Antibody edits against a DUF739 family protein

The target is a DUF739 family protein: MGYTYDKLRGRIIEKYGSQEKYADVLGISTNSLSKKMTGKTGFSQKDITIWADLLNIDKAEYGEYFFN

The starting Fv, with heavy chain (HC) and light chain (LC) each numbered sequentially: VH: QVQLQESGPGLVKPSQTLSLTCSFSGFSLSSDDHVAGWIRQPSGKGLEWLAHILFRNIKRYNPSLKSRLTISKDTSKNQVSLKITSVTAADTAVYFCAHRLIGYHGFAYWGQGTLVTVSS VL: DIQMTQSTSSLSASVGDRVTITCRASQSISKYLNWYQQKPGKAVKLLIYYASTLQSGVPSRFSGSGSGTDYTLTISSLQQEDFATYFCQQHDDLPYTFGQGTKLEIK

Predicted structure:
């Protein structure tokens, strides 16, 4: 079973305007970001905490954004 | 047990660069869990967030000041620094360093603050 | 920038009083709001985060509530040590911004 990231994608656009801009802030390539958003690579626990911090996501909301 | 201590010049002349250092104890800045930031308070006024730094040197700046600010960390000294270029009297304030864990949205630990006066 | 307004700059109260301090955001901040306490000569103290979650070690007489644009900090029975300045702070968007503060003074 793969996760869906529609809510996460919407949050990225809301806060940064584009996935390209967000990848720049995060310090990774747009290809690496795309692989995470399509499920080709997973999110580590550390990835989730950094992304949640940069996207102003509270711990209570992690399920909606990362585990849907 | 977490403690933060600001160090600054006290007095800086206009147009010079203000340099501040925050020393941390009770945890290591090389750990991935910590966010360190700088907040200032001009006399009789409210608090103004300046910048913070996450692990892997991810930095966020107050946009109104971004061109003048540089935040950095030195993990070997367990220190975070802030530089403000081209200072004016408007930069006179008490400067606080502050700490939060990644994923927590409030700065739980603050230093006592250090007064910096910009004066001719 | 999201502006945070604390409409009351100073409040007078007595020990034992119930005190409410309000904070209004210029747009919805979805409960991304913190409350801090500041006393002269002491480190700033986080009281409440995510609008209503009590920080560890903070007395239960402190509580926070609100949603959207309107938020409150309540002290249910004021103690001598609670005379301080109180600030709200939003973290929904950068820059993080603070209210101007409400100074709670002894009556």
């Amino acid at each position: 079973m793969g996760y869906t990231y529609d809510k996460l994608r919407g949050r990225i656009i809301e806060k940064y305007g584009s996935q390209e801009k967000y990848a720049d802030v995060l310090g990774i390539s747009t290809n690496s970001l795309s692989k995470k958003m399509t499920g080709k690579t997973g999110f580590s626990q550390k990835d989730i905490t950094i992304w949640a911090d940069l996207l102003n996501i509270d711990k209570a909301e992690y399920g909606e954004y990362f585990f849907n | 047990q977490v403690q933060l201590q600001e160090s600054g010049p006290g007095l800086v002349k206009p147009s010079q660069t203000l340099s501040l250092t925050c020393s941390f104890s009770g945890f290591s800045l090389s750990s991935d869990d910590h966010v360190a930031g700088w907040i200032r308070q001009p006399s009789g006024k409210g608090l103004e967030w300046l910048a913070h730094i996450l692990f892997r040197n991810i930095k966020r700046y107050n946009p109104s000041l971004k061109s003048r600010l540089t935040i950095s960390k030195d993990t070997s000294k367990n220190q975070v620094s802030l530089k403000i270029t081209s200072v004016t009297a408007a930069d006179t304030a008490v400067y606080f360093c502050a700490h939060r864990l990644i994923g927590y949205h409030g700065f739980a630990y603050w230093g006592q603050g250090t007064l910096v006066t910009v004066s001719s | 920038d999201i502006q945070m307004t604390q409409s009351t700059s100073s409040l007078s109260a007595s020990v034992g009083d119930r005190v409410t301090i309000t904070c209004r955001a210029s747009q919805s901040i979805s409960k991304y709001l913190n409350w801090y306490q500041q006393k002269p000569g002491k480190a700033v103290k986080l009281l409440i985060y995510y609008a209503s979650t009590l920080q560890s070690g903070v007395p239960s007489r402190f509580s926070g509530s609100g949603s959207g644009t309107d938020y409150t900090l309540t002290i249910s029975s004021l103690q001598q040590e609670d005379f301080a300045t109180y600030f709200c702070q939003q973290h929904d968007d950068l820059p993080y911004t603070f209210g101007q503060g409400t100074k709670l003074e002894i009556k």

Every structure and outcome here is a computed prediction, not a measurement.

The first variant is HC R100→F, in CDR-H3, where the arginine forms a salt bridge with target D53. Computed assessment places it far below the parent, the best design so far. The complex can no longer be modelled reliably. A phenyl ring cannot pair with a carboxylate, so the lost salt bridge is the likely cause.

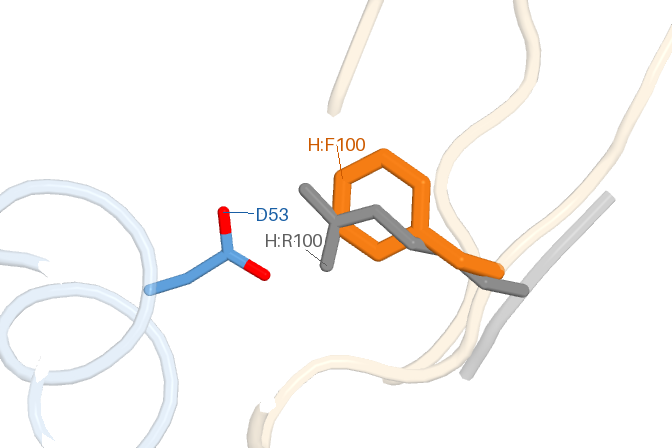
HC R100→F overlaid on the parent's pose near target D53, with the old side chain gray, the new one orange and target residues blue. The close-ups each come from a single predicted structure, whose polar contacts are dashed; some don't hold up in repeat predictions, and the text doesn't count them.

HC G103→S adds a side chain to a CDR-H3 glycine that just grazes target D53, K59 and Y62. The predicted verdict on binding is strongly unfavorable. No dependable pose emerges, but the loop may need glycine's small size or its unusual backbone freedom.

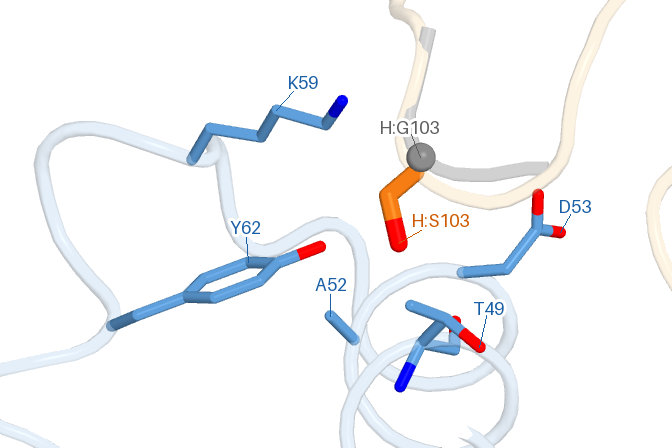
HC G103→S overlaid on the parent's pose, with target T49, A52, D53, K59 and Y62.

The next variant combines HC D32→P, G103→Q and H105→S. In the parent, HC D32 of CDR-H1 pairs with target K46, the glycine makes its glancing contacts, and HC H105 rests on target N56 and hydrogen-bonds to the backbone of target I57. With these edits, engagement will likely be impaired. The pose is uncertain and the effects are inseparable, though replacing the glycine is again suspect.

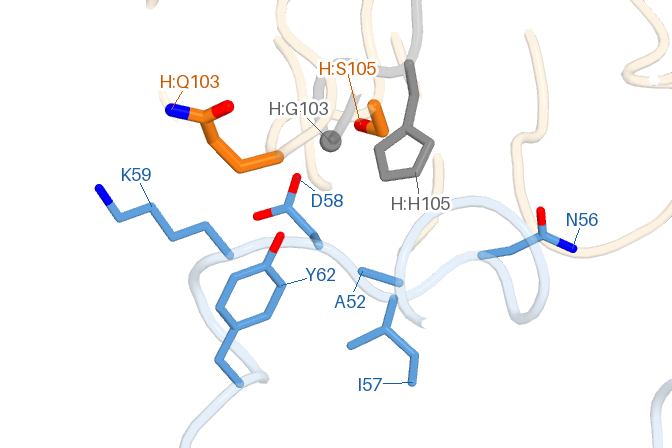
HC G103→Q and H105→S, with target A52, N56, I57, D58, K59 and Y62.

HC H105→N changes only that CDR-H3 histidine, which touches target N56 and I57. With asparagine installed, the binder is expected to prove about equivalent, and the parent stays. Asparagine makes no lasting contact, while HC I58 gains packing on target L54. The histidine's contacts may be dispensable, or the new packing may offset their loss.

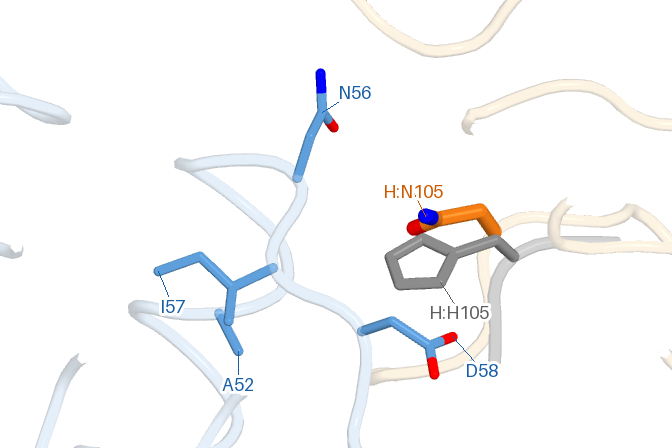
HC H105→N, with target A52, N56, I57 and D58.

HC R100→F and H105→R now come with LC D92→E. The HC positions hold the contacts with target D53, N56 and I57, while LC D92, in CDR-L3, salt-bridges to target K15 and uses its backbone to hydrogen-bond to target K15 and N56. The prediction puts this variant far beneath the parent. There is no trustworthy pose, and HC R100→F, so costly alone, could account for the result.

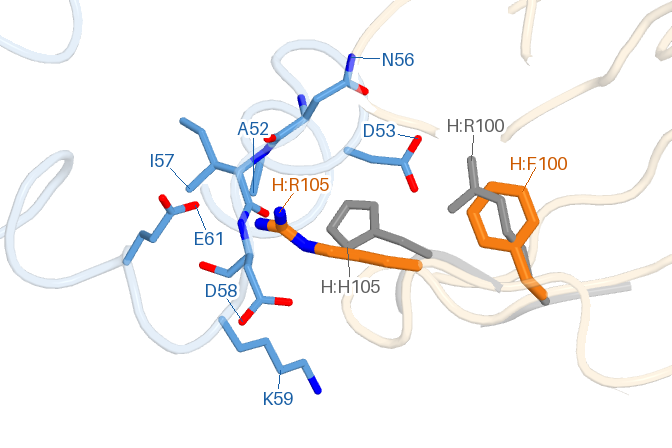
HC H105→R and R100→F overlaid on the parent's pose, with target residues including D53, N56, I57 and D58.

LC Y32→Q replaces a CDR-L1 tyrosine that lies against target N56 and hydrogen-bonds to its backbone and to target R11 and E61. The computed verdict is favorable, and this variant becomes the parent. Glutamine holds no steady contact, so the contacts do not explain the gain. A residue can look well connected and still be worth replacing.

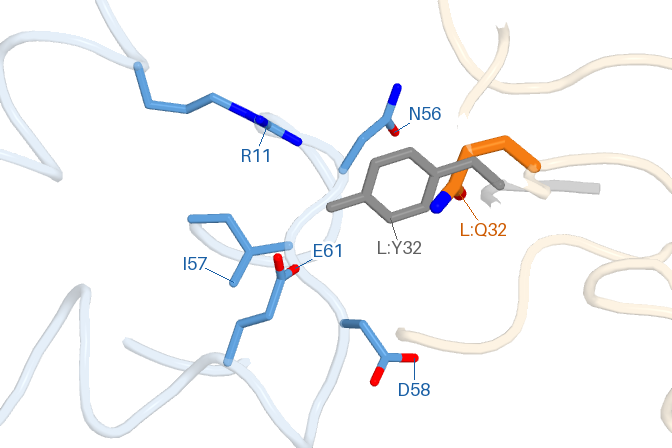
LC Y32→Q, with target R11, N56, I57, D58 and E61.

HC L54→Y enlarges a CDR-H2 leucine that sits against target D53. If the binder takes on this edit, its engagement will likely be enhanced, and the edit is carried forward. The tyrosine covers target I50, D53 and L54 and hydrogen-bonds to that aspartate, while HC I58 gains target V25 and L26. Tyrosine probably suits this mixed helical surface by offering a ring to the aliphatic residues and a hydroxyl to the carboxylate.

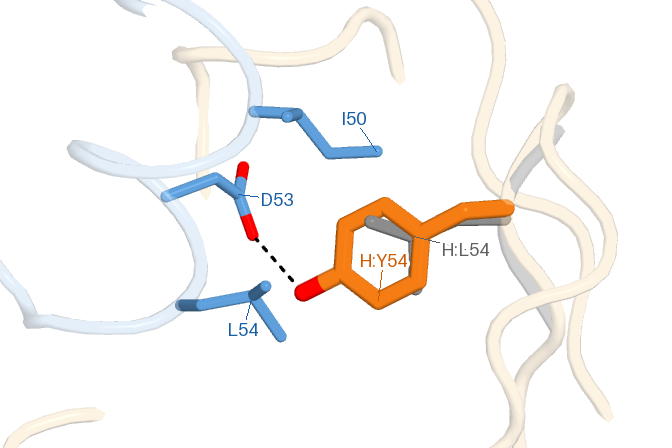
HC L54→Y, with target I50, D53 and L54.

HC I102→L moves the branch point of a CDR-H3 side chain touching target T49 and D53. The binder is predicted to prove comparable, so the parent is unchanged. Leucine keeps target D53 and trades T49 for I50, apparently an even exchange between side chains of the same size.

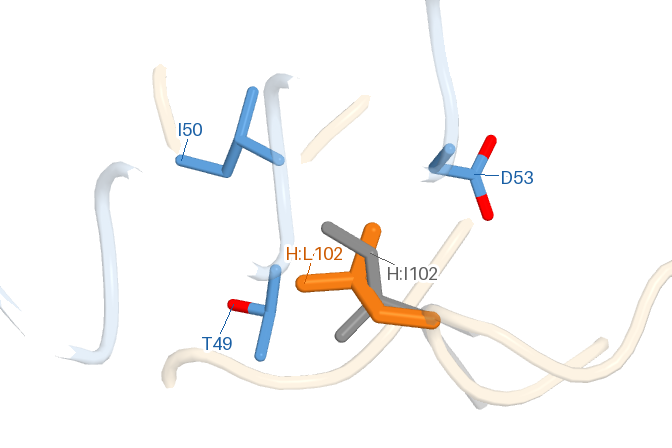
HC I102→L, with target T49, I50 and D53.

HC Y104→F removes the hydroxyl from a CDR-H3 tyrosine that leans on target K59 and hydrogen-bonds to it. Modelling places it roughly level with the parent, and it is not kept. Phenylalanine leaves the lysine and only brushes target D53, while framework residue HC K66 comes near the like-charged target K21. The contact with target K59 seems to contribute little.

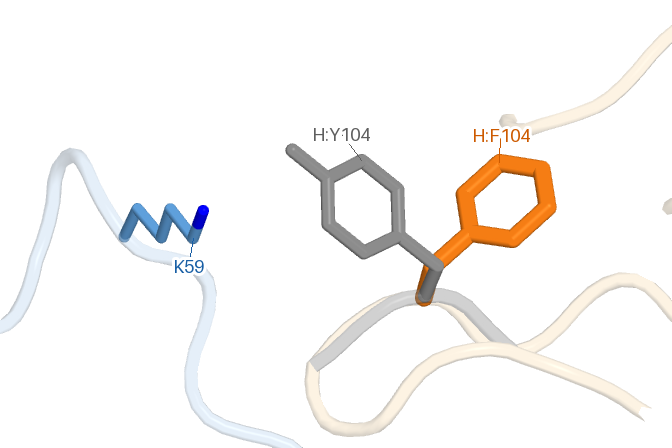
HC Y104→F, with target K59.

HC I102→Y puts a ring where isoleucine meets target T49 and D53. Here the predicted verdict is unfavorable. Tyrosine reaches target T49 and I50, but HC F55 loses target I50 and HC I58 loses target V25. Since leucine is tolerated, the extra bulk probably disturbs the neighbouring CDR-H2 packing.

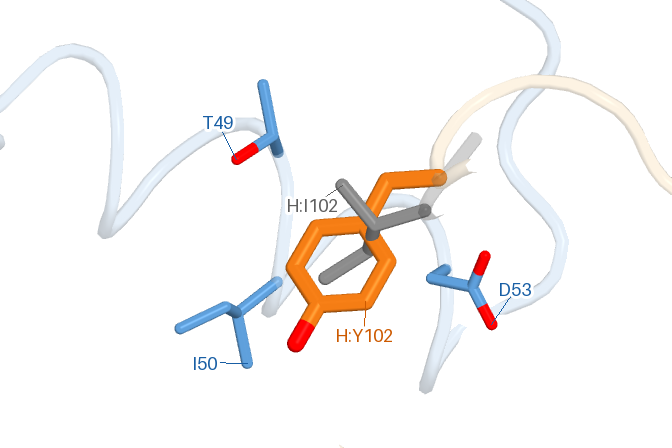
HC I102→Y, with target T49, I50 and D53.

HC I102→L returns alongside LC Q32→W and LC Y50→I. The isoleucine contacts target T49 and D53, whereas LC Q32 only skims target N56 and LC Y50, in CDR-L2, hardly reaches target D58. Engagement is expected to be enhanced, and all three edits enter the parent. Leucine keeps the same partners, tryptophan settles on target N56, and LC I50 has no stable contact. The leucine was neutral alone, which points toward the LC edits, but neither can be credited separately.

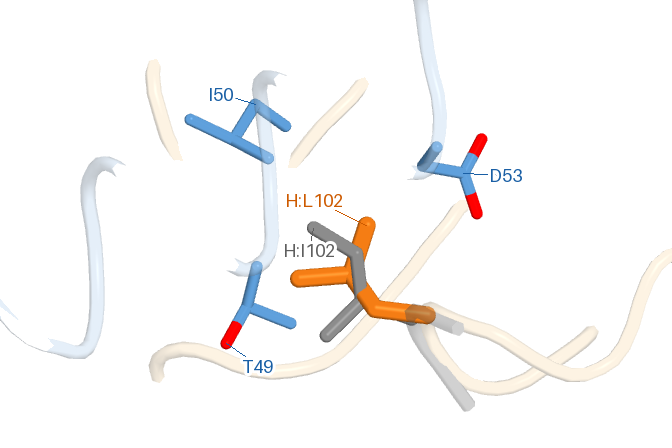
HC I102→L in the combined variant, with target T49, I50 and D53.

LC D92→Y replaces the aspartate that pairs with target K15 and makes backbone hydrogen bonds to target K15 and N56. With tyrosine installed, the binder is modelled as about equivalent, and the aspartate stays. Tyrosine retains the backbone bond to target K15 and adds a hydrogen bond to target E14, while LC W32 gains target I57. These contacts plausibly make up for the missing salt bridge.

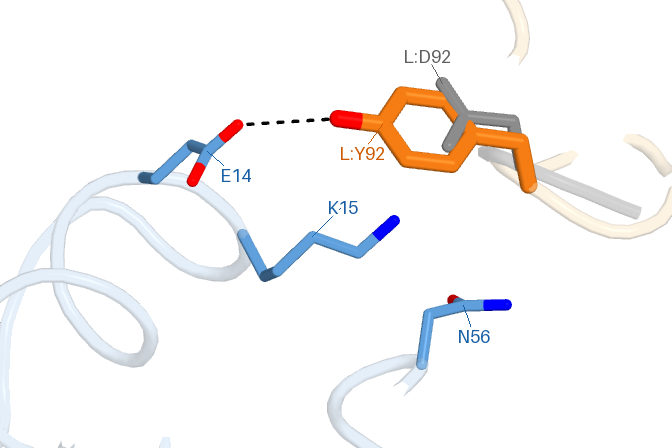
LC D92→Y, with target E14, K15 and N56.

HC R60→Y alters a CDR-H2 arginine that now lies against target V25. The calculation ranks it far below the parent. Tyrosine contacts target L54 instead, and HC I58 loses target L26, although HC Y104 picks up target K59 and LC I50 meets target D58. The patch at target V25 and L26 appears to matter more than these additions.

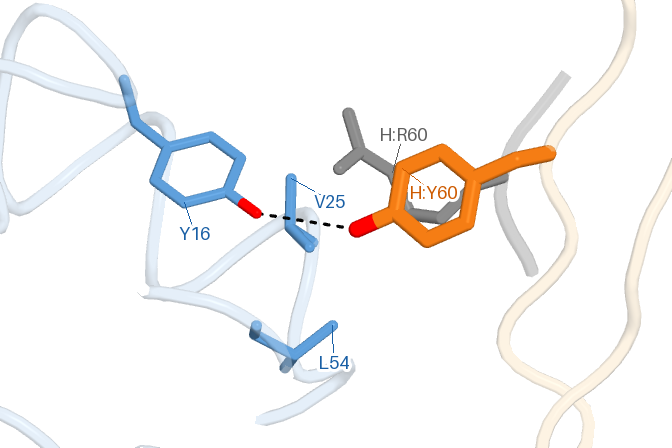
HC R60→Y, with target Y16, V25 and L54.

Next come HC F55→L, HC H105→R and LC W32→Y, at positions resting on target I50, D53 and N56, respectively. The modelled verdict on the combination is unfavorable. Leucine makes no persistent contact and tyrosine stays on target N56. Arginine touches target N56, hydrogen-bonds to the I57 backbone and salt-bridges to D58. Losing the ring over target I50 may outweigh those polar gains, but no edit is isolated.

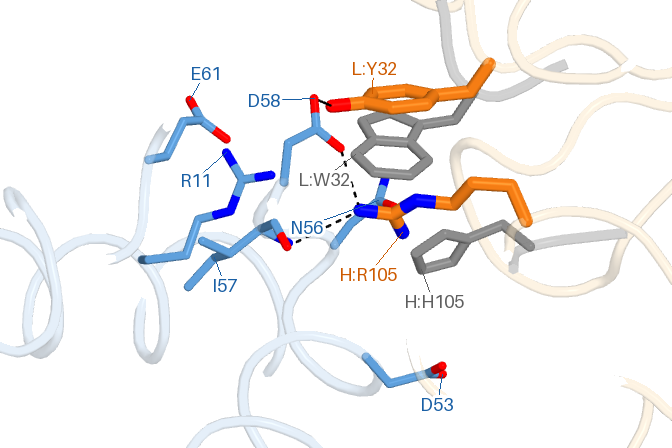
HC H105→R and LC W32→Y, with target R11, D53, N56, I57, D58 and E61.

HC I58→Y changes the CDR-H2 isoleucine nestled among target V25, L26 and L54. With this edit, engagement will likely be impaired. The ring contacts target L26, I50 and L54, and LC W32 gains target I57, but neither HC Y58 nor HC R60 holds target V25. A compact aliphatic side chain seems to fit this patch better.

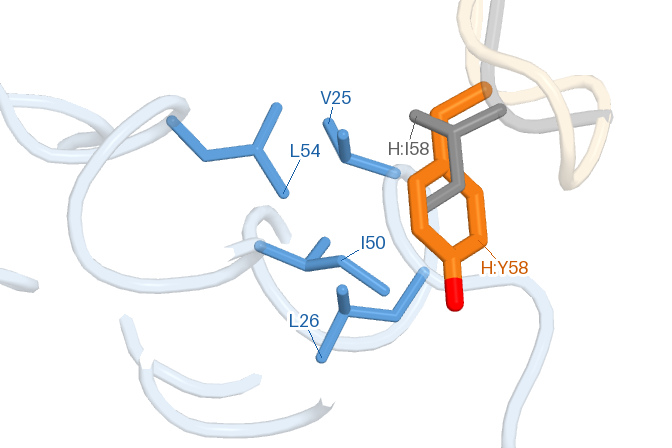
HC I58→Y, with target V25, L26, I50 and L54.

HC I58→W brings a larger ring to the same contact with target V25, L26 and L54. The binder is predicted to prove markedly inferior. Tryptophan packs much as tyrosine does and hydrogen-bonds to the target V25 backbone, and LC W32 again gains target I57. However, HC Y54 loses its packing on target D53, HC R56 its salt bridge with target D47, and HC R60 its contact with target V25. Increasing bulk here probably displaces the rest of the loop.

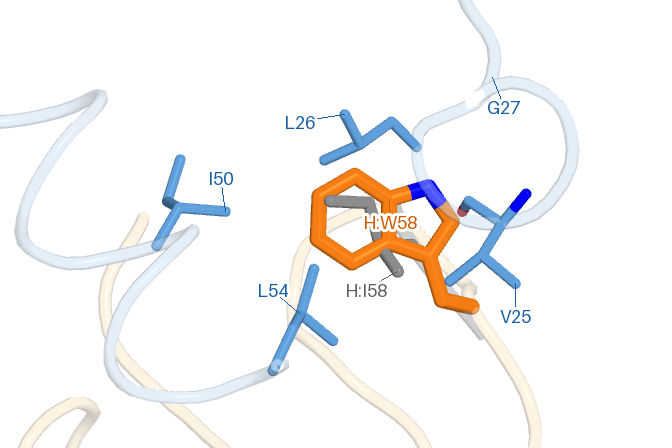
HC I58→W, with target V25, L26, G27, I50 and L54.

HC D32→P, Y54→L and R60→E together alter the salt bridge to target K46, the ring on target D53 and L54, and the contact with target V25. Computed ranking places the variant far below the parent. Proline still touches target K46 but cannot pair with its charge, and leucine and glutamate only graze the old partners. HC R56 loses target D47 and HC I58 loses target L26, while HC Y104 and LC W32 gain target K59 and I57. Several losses probably add up, in unknown shares.

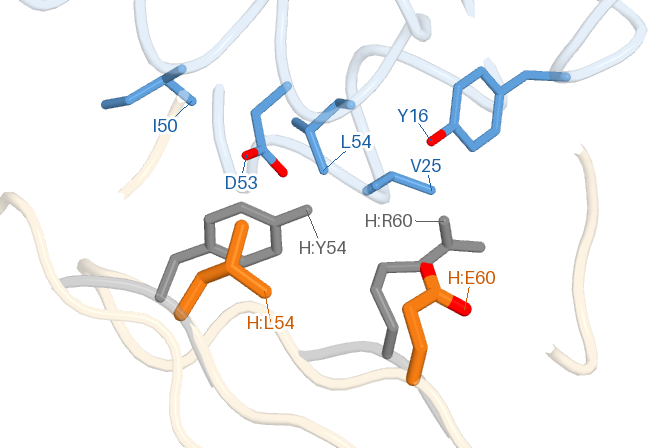
HC Y54→L and R60→E, with target Y16, V25, I50, D53 and L54.

The best design overall carries HC L54→Y, HC I102→L, LC Y32→W (by way of glutamine) and LC Y50→I. It is predicted to bind far better than the start, with moderate confidence in the modelled interface.

Its sequence is: VH: QVQLQESGPGLVKPSQTLSLTCSFSGFSLSSDDHVAGWIRQPSGKGLEWLAHIYFRNIKRYNPSLKSRLTISKDTSKNQVSLKITSVTAADTAVYFCAHRLLGYHGFAYWGQGTLVTVSS VL: DIQMTQSTSSLSASVGDRVTITCRASQSISKWLNWYQQKPGKAVKLLIYIASTLQSGVPSRFSGSGSGTDYTLTISSLQQEDFATYFCQQHDDLPYTFGQGTKLEIK

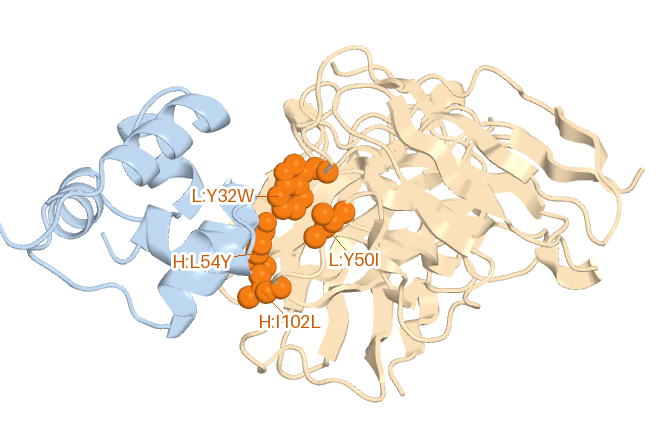
The final complex, with the target pale blue, the binder pale orange and side chains that differ from the start as orange spheres.

The predictions favor a binder that surrounds target D53, with a positive charge from HC R100, a ring and hydrogen bond from HC Y54, and a backbone hydrogen bond from HC G103. Beside it, they favor covering the hydrophobic surface of target V25, L26, I50 and L54 with CDR-H2: aromatics at HC 54 and 55, a compact isoleucine at HC 58 and arginine at HC 60. Leucine or isoleucine suits HC 102. HC D32 and R56 complement target K46 and D47, though neither is tested alone.

The LC meets target K15 and N56 through W32, the backbones of H91 and D92, and the D92 salt bridge. There is some latitude at LC 92, as at HC 104 and 105. The predictions argue against aromatics at HC 58, 60, 100 and 102, against adding a side chain at HC 103, and against gaining contacts around target I57 to K59 at the expense of CDR-H2 packing.